A binder to a helical protein rich in charged residues faces a chemical problem: it must find nonpolar surface to bury without stranding charges or polar groups away from water. The target here was a DUF507 domain-containing protein from Nitrospirota, possibly a single domain of it, and the binder was a nanobody. All structures and binding outcomes were predictions, untested by experiment.

Target sequence: MRLAKERVHHMAESVIARLHELGYLEVTGDRKALRDSLEQTMTEELAVEDRLNAEVRRMMQPYERQIEQGQVDYQKMFTMIKQKLVRERGIIL

Starting nanobody: QVQLQESGGGLVQAGGSLRLSCAVSGIAVRSIIMYWYRQAPGKQRELVAIIIDEDDTFYADSAKGRFTISRDNTKNTVYLQMDNLKPEDTAVYYCNAPYRDRDYWGQGTQVTVSS

This is the structural model for those sequences.
Amino acid sequence: MRLAKERVHHMAESVIARLHELGYLEVTGDRKALRDSLEQTMTEELAVEDRLNAEVRRMMQPYERQIEQGQVDYQKMFTMIKQKLVRERGIIL
Amino acid sequence: QVQLQESGGGLVQAGGSLRLSCAVSGIAVRSIIMYWYRQAPGKQRELVAIIIDEDDTFYADSAKGRFTISRDNTKNTVYLQMDNLKPEDTAVYYCNAPYRDRDYWGQGTQVTVSS
């Protein structure tokens, strides 16, 4: 995950508080449950890129020897594979 | 669901050629990255070739200059053209497609190169 759980928790609290302050949100139920639900949603969205990066790293494993020998630029290959997957799968980063 | 099926293996004399095919169903080949591996008896499976896109291919040292990976988006098939075959190329050849959280493999096709 790109962000620590504490930061995502704080962000969810801040969004709810700000929306309530501005009059766009009325919390009539369990405030903790609303906050937990928002935090879970934010965590899932932020994890998309982390899962993609992990997938690309796994695909890079067959190249390990060639990278160590200087025959393949790791960053260039990583970027090329990642961009292909983003394009072909319609991923929003 | 994604399925891979290899074909085109067989017995060939040293110096000869074979073309392997990997028929893909369940997903468009243009949307994935395809690998060819091979495994000789008693040895670890080794990478042979990778196709990321038509102009973005990679070959193991043992395959460079002799093997060519390609794809046909219309037939949804990936190929491995193997030229100037040597007895050390004898192995079961597998196509492989990592996709999302899954790793798809064909059943393999035997290539035997006689001296």

Residues were numbered sequentially along each chain, without an antibody numbering scheme. Every edit was made in the nanobody, on the running best. This was initially the starting design, which could not be placed reliably on the target.

The first mutant, Ile33→Tyr/Ile50→Tyr/Asp53→Asn, changed one CDR1 and two CDR2 residues, none with an established contact. For this mutant, predicted binding to the target was lower. Adding two aromatic rings and removing a negative charge left the binding mode unresolved.

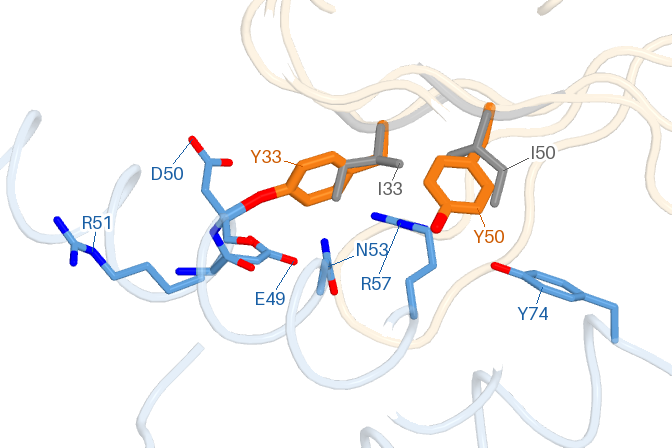
Ile33→Tyr/Ile50→Tyr near target Glu49, Asp50, Arg51, Asn53, Arg57 and Tyr74, with the old binder laid onto the new pose; in close-ups, old side chains are gray, new ones orange and target residues blue. In every panel, a dashed line is a polar contact in that particular model; only those that persist from model to model count as bonds in the text.

Ile33→Trp/Asp53→Tyr put large aromatics at two of the same unplaced positions. Relative to the running best, it made the predicted interaction weaker. Such rings can bury much surface, but no dependable site emerged for either.

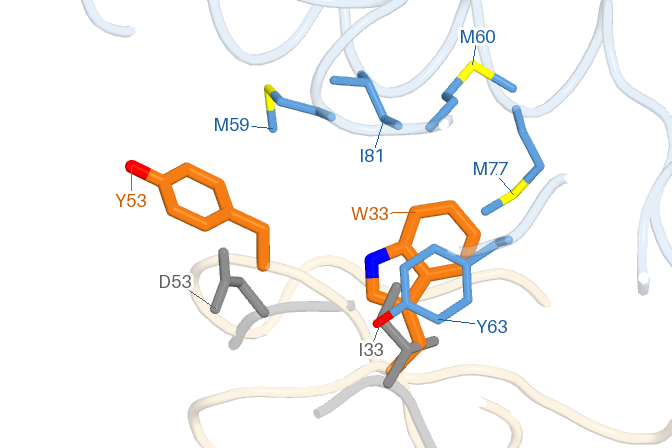
Ile33→Trp/Asp53→Tyr near target Met59, Met60, Tyr63, Met77 and Ile81, with the old binder laid onto the new pose.

Ile32→Thr/Asp53→Glu made a CDR1 residue more polar and lengthened a CDR2 acid, neither having a known partner. The pair was judged a loss for predicted binding. The nanobody's position remained uncertain, so contacts offered no explanation.

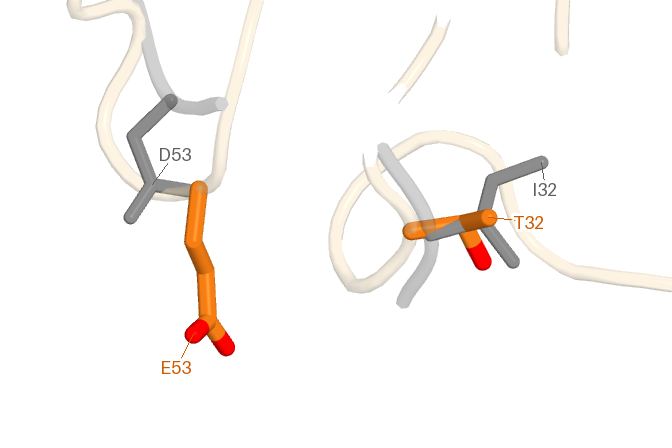
Ile32→Thr/Asp53→Glu, with the old binder laid onto the new pose and no target residue near enough to draw.

Ile33→Phe/Ile52→Trp/Asp53→Arg replaced two isoleucines with aromatics and reversed a charge, again at positions without assigned contacts. The computed call was worse, and no trustworthy pose appeared. Every mutant so far had replaced Asp53, but always with other edits, so its share of the losses was unknown.

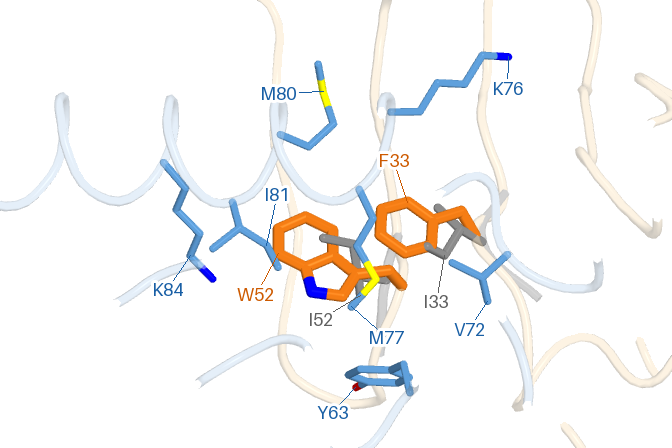
Ile52→Trp/Ile33→Phe near target Tyr63, Met77, Met80, Ile81 and Lys84, with the old binder laid onto the new pose.

Ile52→Phe/Tyr99→Phe enlarged a CDR2 side chain and removed a CDR3 hydroxyl, both with undetermined partners. The predicted binding verdict was unfavorable. Greater hydrophobicity at these positions did not settle the nanobody on the target.

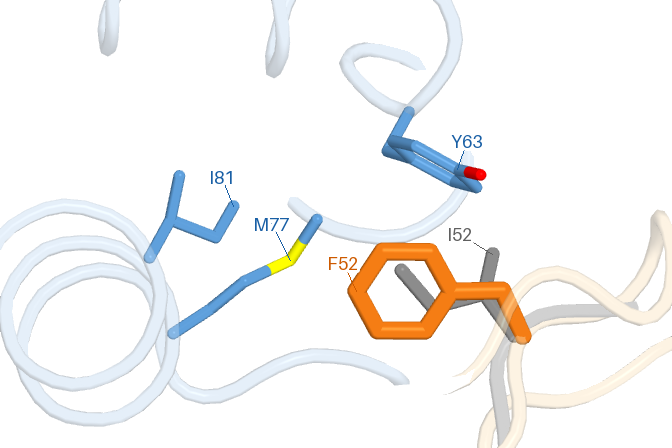
Ile52→Phe near target Tyr63, Met77 and Ile81, with the old binder laid onto the new pose.

Arg30→Tyr/Ile32→Glu shifted CDR1 toward negative charge through two residues with no defined contacts. Set against the running best, this variant was a weaker binder in the model. Its placement was too doubtful to suggest a cause.

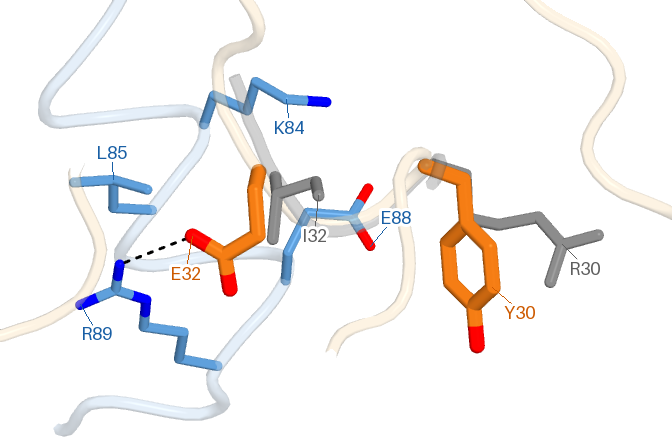
Arg30→Tyr/Ile32→Glu near target Lys84, Leu85, Glu88 and Arg89.

Ile52→Glu/Tyr99→Asn exchanged two largely nonpolar side chains, still unplaced, for polar ones. For this mutant, computed binding was lower, and the pose stayed unresolved. Neither aromatic nor acidic replacements of Ile52 had helped, although none was tested alone.

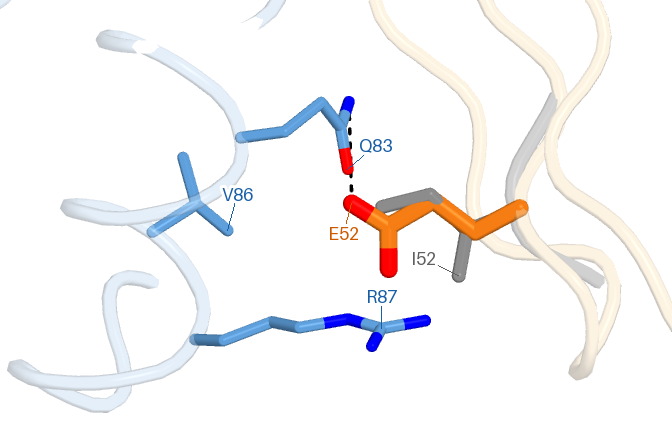
Ile52→Glu near target Gln83, Val86 and Arg87, with the old binder laid onto the new pose.

Arg30→Glu reversed a single CDR1 charge that had no identified partner. Relative to the running best, the predicted interaction was neither stronger nor weaker. The reversal did not define an interface and was not retained.

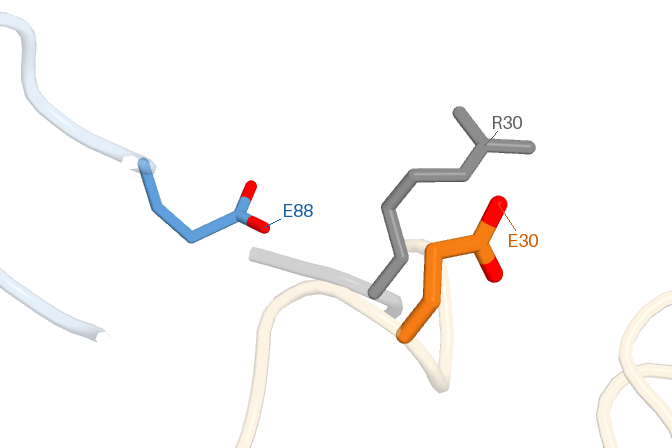
Arg30→Glu near target Glu88.

Ser31→Asp/Phe58→Ile/Asp101→Glu altered one residue in each CDR, none with a reliable contact. The combination counted as a loss for predicted binding. Without a credible pose, the effects of the three edits could not be interpreted.

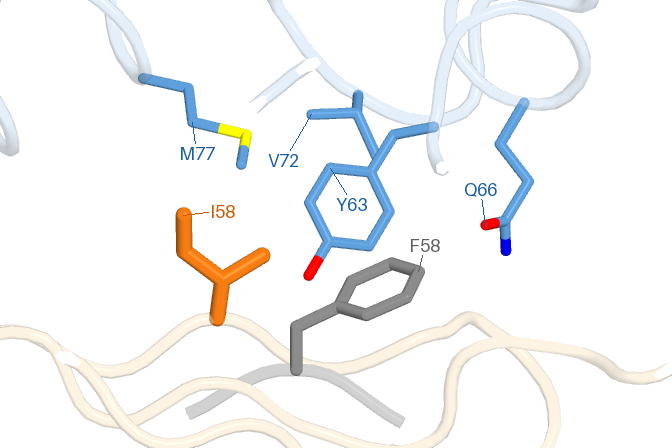
Phe58→Ile near target Tyr63, Gln66, Val72 and Met77.

Tyr35→Trp enlarged an aromatic at the end of CDR1 whose contacts were likewise unknown. The computed call was better, and this mutant became the running best. The nanobody now had a defined pose, with Trp35 resting against target Met59 and Met60. Flexible methionine side chains mold well around aromatic rings, and the broad indole probably supplied a nonpolar anchor that the starting design lacked.

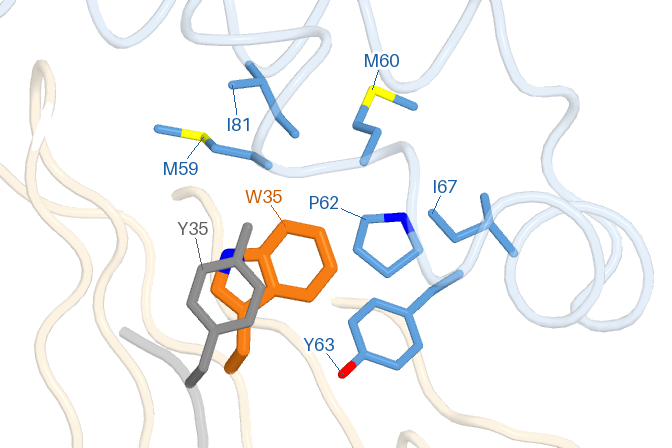
Tyr35→Trp near target Met59, Met60, Pro62, Tyr63, Ile67 and Ile81.

Arg30→Glu/Phe58→Leu was made on this Trp35 background. Arg30 in CDR1 had formed a backbone hydrogen bond with target Lys84, and Phe58 in CDR2 had lain against target Ile67, Gly70 and Met77. The predicted binding verdict was favorable, and both edits were carried forward. Glu30 kept the backbone bond, while Leu58 contacted target Lys76 and Met77.

The interface also shifted elsewhere. Nanobody Trp35 reached target Ile81, and framework Gln44 and Arg45 gained a hydrogen bond to target Arg65 and contact with target Pro62, respectively. Nanobody Ile33 left target Met59, and nanobody Arg100 lost both a backbone hydrogen bond to target Glu55 and a potentially repulsive approach to target Arg89. Better seating of the smaller leucine or relief of charge repulsion may have contributed. Arg30→Glu had been neutral alone, but on a different background, so neither edit could take the credit.

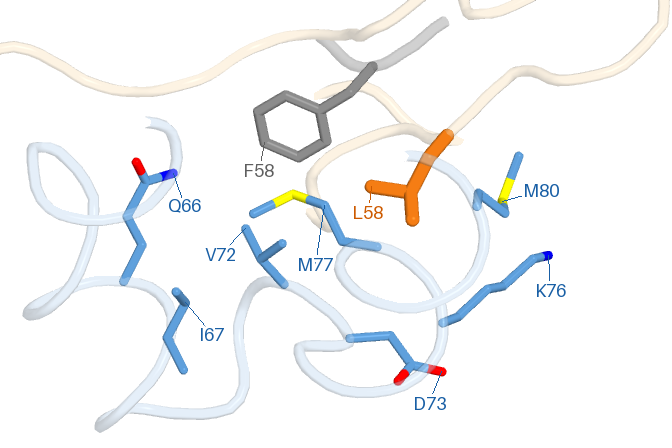
Phe58→Leu near target Ile67, Val72, Lys76, Met77 and Met80.

Glu30→Asp shortened the CDR1 acid whose backbone bonded to target Lys84. Set against the running best, this variant was predicted to be a roughly equivalent binder, and Glu30 stayed. Asp30 made the same bond, as arginine and glutamate had, suggesting that the contact depended little on the side chain.

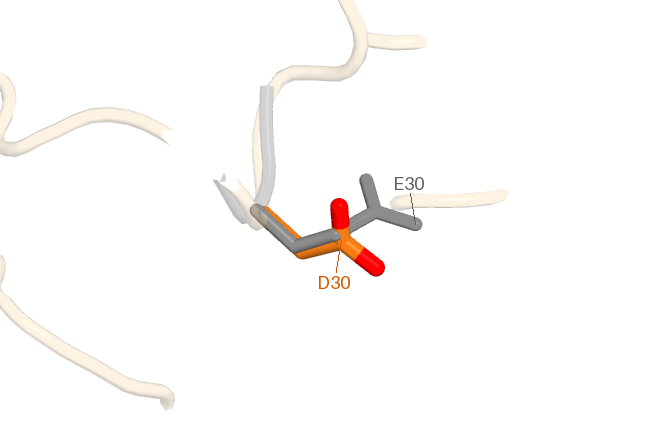
Glu30→Asp, with no target residue near enough to draw.

Trp35→Tyr/Asp101→Gly/Asp103→Val restored the original CDR1 aromatic and removed two CDR3 acids. Trp35 had by then touched target Met59, Met60, Tyr63, Met77 and Ile81, whereas neither aspartate had a persistent contact. For this mutant, predicted binding was higher, and it became the running best.

Tyr35 contacted only target Tyr63 and Met77, Gly101 had no lasting partner, and Val103 grazed target Tyr63. In the framework, Tyr37 gained target Gln66 and Leu47 gained target Gln66 and Ile67, while Arg45 lost target Pro62 and Tyr63 and Glu46 lost target Gln66. Removing unpaired acids near a nonpolar patch may have eased its burial, though the edits were not separated. Tryptophan had helped the starting design but was evidently dispensable in this new context.

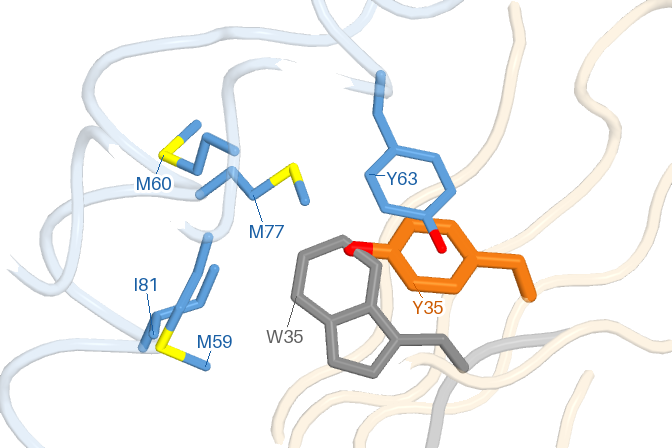
Trp35→Tyr near target Met59, Met60, Tyr63, Met77 and Ile81.

Ile32→Ala/Pro98→Phe trimmed a CDR1 residue that only brushed target Lys84 and replaced a CDR3 proline lying against target Tyr63. Relative to the running best, it made the predicted interaction stronger, and both edits were kept. Ala32 remained marginal at Lys84. Phe98 covered target Met59 as well as Tyr63, and nanobody Val103 now sat against target Pro62 and Tyr63. Fuller burial of this nonpolar patch was a plausible reason, although a contribution from Ala32 could not be excluded.

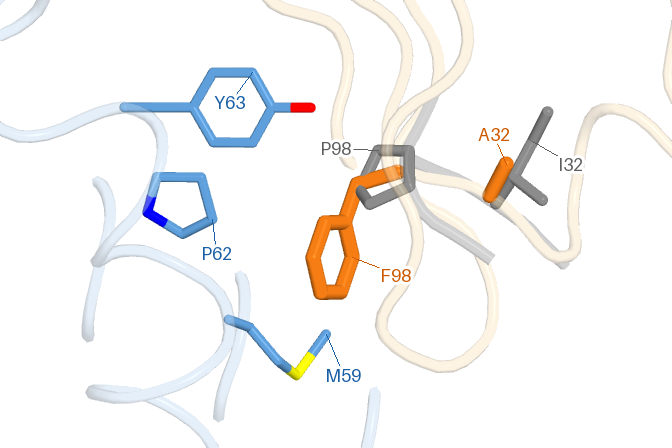
Pro98→Phe/Ile32→Ala, with target Met59, Pro62 and Tyr63.

Phe98→Leu/Val103→Leu changed the two CDR3 residues covering that patch, the first at target Met59 and Tyr63 and the second at target Pro62 and Tyr63. The pair was judged a large loss for predicted binding and was discarded. The nanobody could no longer be placed reliably. Both positions had stayed hydrophobic, so shape probably mattered: leucine lacks the flat face of phenylalanine and is longer than valine. Either edit, or both, could have been responsible.

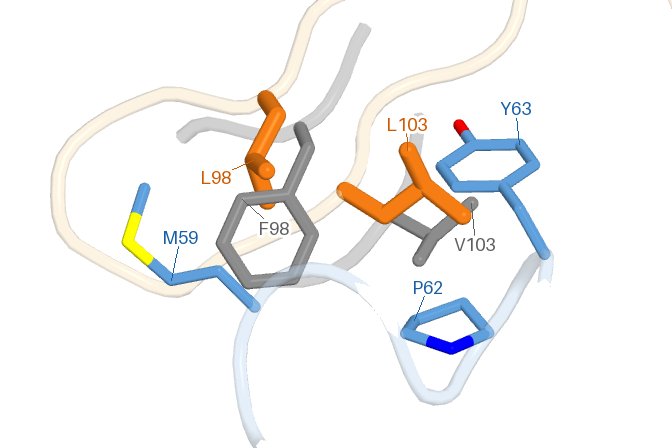
Phe98→Leu/Val103→Leu near target Met59, Pro62 and Tyr63.

Asn96→Arg replaced a small amide at the base of CDR3 that both touched and hydrogen-bonded to target Tyr63. The computed call was far worse, and Asn96 was retained. This single edit was enough to erase the defined pose. A long, charged side chain probably could not fit the crowded space around Tyr63 or reproduce the geometry of the asparagine bond.

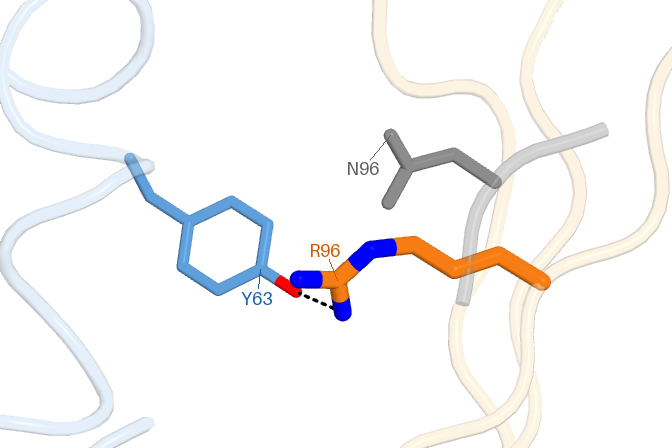
Asn96→Arg near target Tyr63.

The best design overall was the one obtained with Ile32→Ala/Pro98→Phe. It differed from the start by Arg30→Glu/Ile32→Ala/Phe58→Leu/Pro98→Phe/Asp101→Gly/Asp103→Val, with position 35 back to tyrosine. Its predicted binding was far better than that of the start, and its interface was modelled with confidence.

Final nanobody: QVQLQESGGGLVQAGGSLRLSCAVSGIAVESAIMYWYRQAPGKQRELVAIIIDEDDTLYADSAKGRFTISRDNTKNTVYLQMDNLKPEDTAVYYCNAFYRGRVYWGQGTQVTVSS

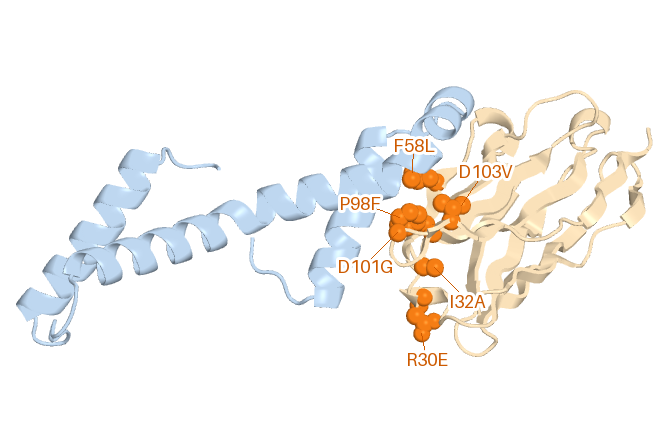
The whole final complex, with the target pale blue, the binder pale orange and side chains that differ from the start as orange spheres.

Taken together, the predictions favored a binder that enclosed target Tyr63 and covered the nonpolar helical surface beside it. Around Tyr63, they favored a small hydrogen-bonding amide at nanobody position 96, aromatics at 35, 37 and 98, and a compact valine at 103, with Phe98 and Val103 extending the cover to target Met59 and Pro62. A second patch, comprising target Met77, Met80 and Ile81, was met by the aliphatic nanobody residues Ile33, Ile50, Ile52 and Leu58. Framework Leu47 lay against target Gln66 and Ile67.

Polar contacts bordered these patches. Nanobody Asp53 and Asp56 formed salt bridges with target Arg87, Glu30 and Ile52 made backbone hydrogen bonds with target Lys84, and Asp61 bonded backbone to backbone with target Gly70. Framework Arg71 remained near target Lys84, a possible repulsion that was never probed.

The predictions favored keeping Ile33, Ile52 and Asp53, though only on the evidence of the final contacts and of combined edits made before any pose was defined. They tolerated either acid at position 30 and preferred the design lacking acids at 101 and 103. Most clearly, they disfavored arginine at 96 and the paired leucines at 98 and 103, where side chains apparently had to match the shape of the surface around target Tyr63.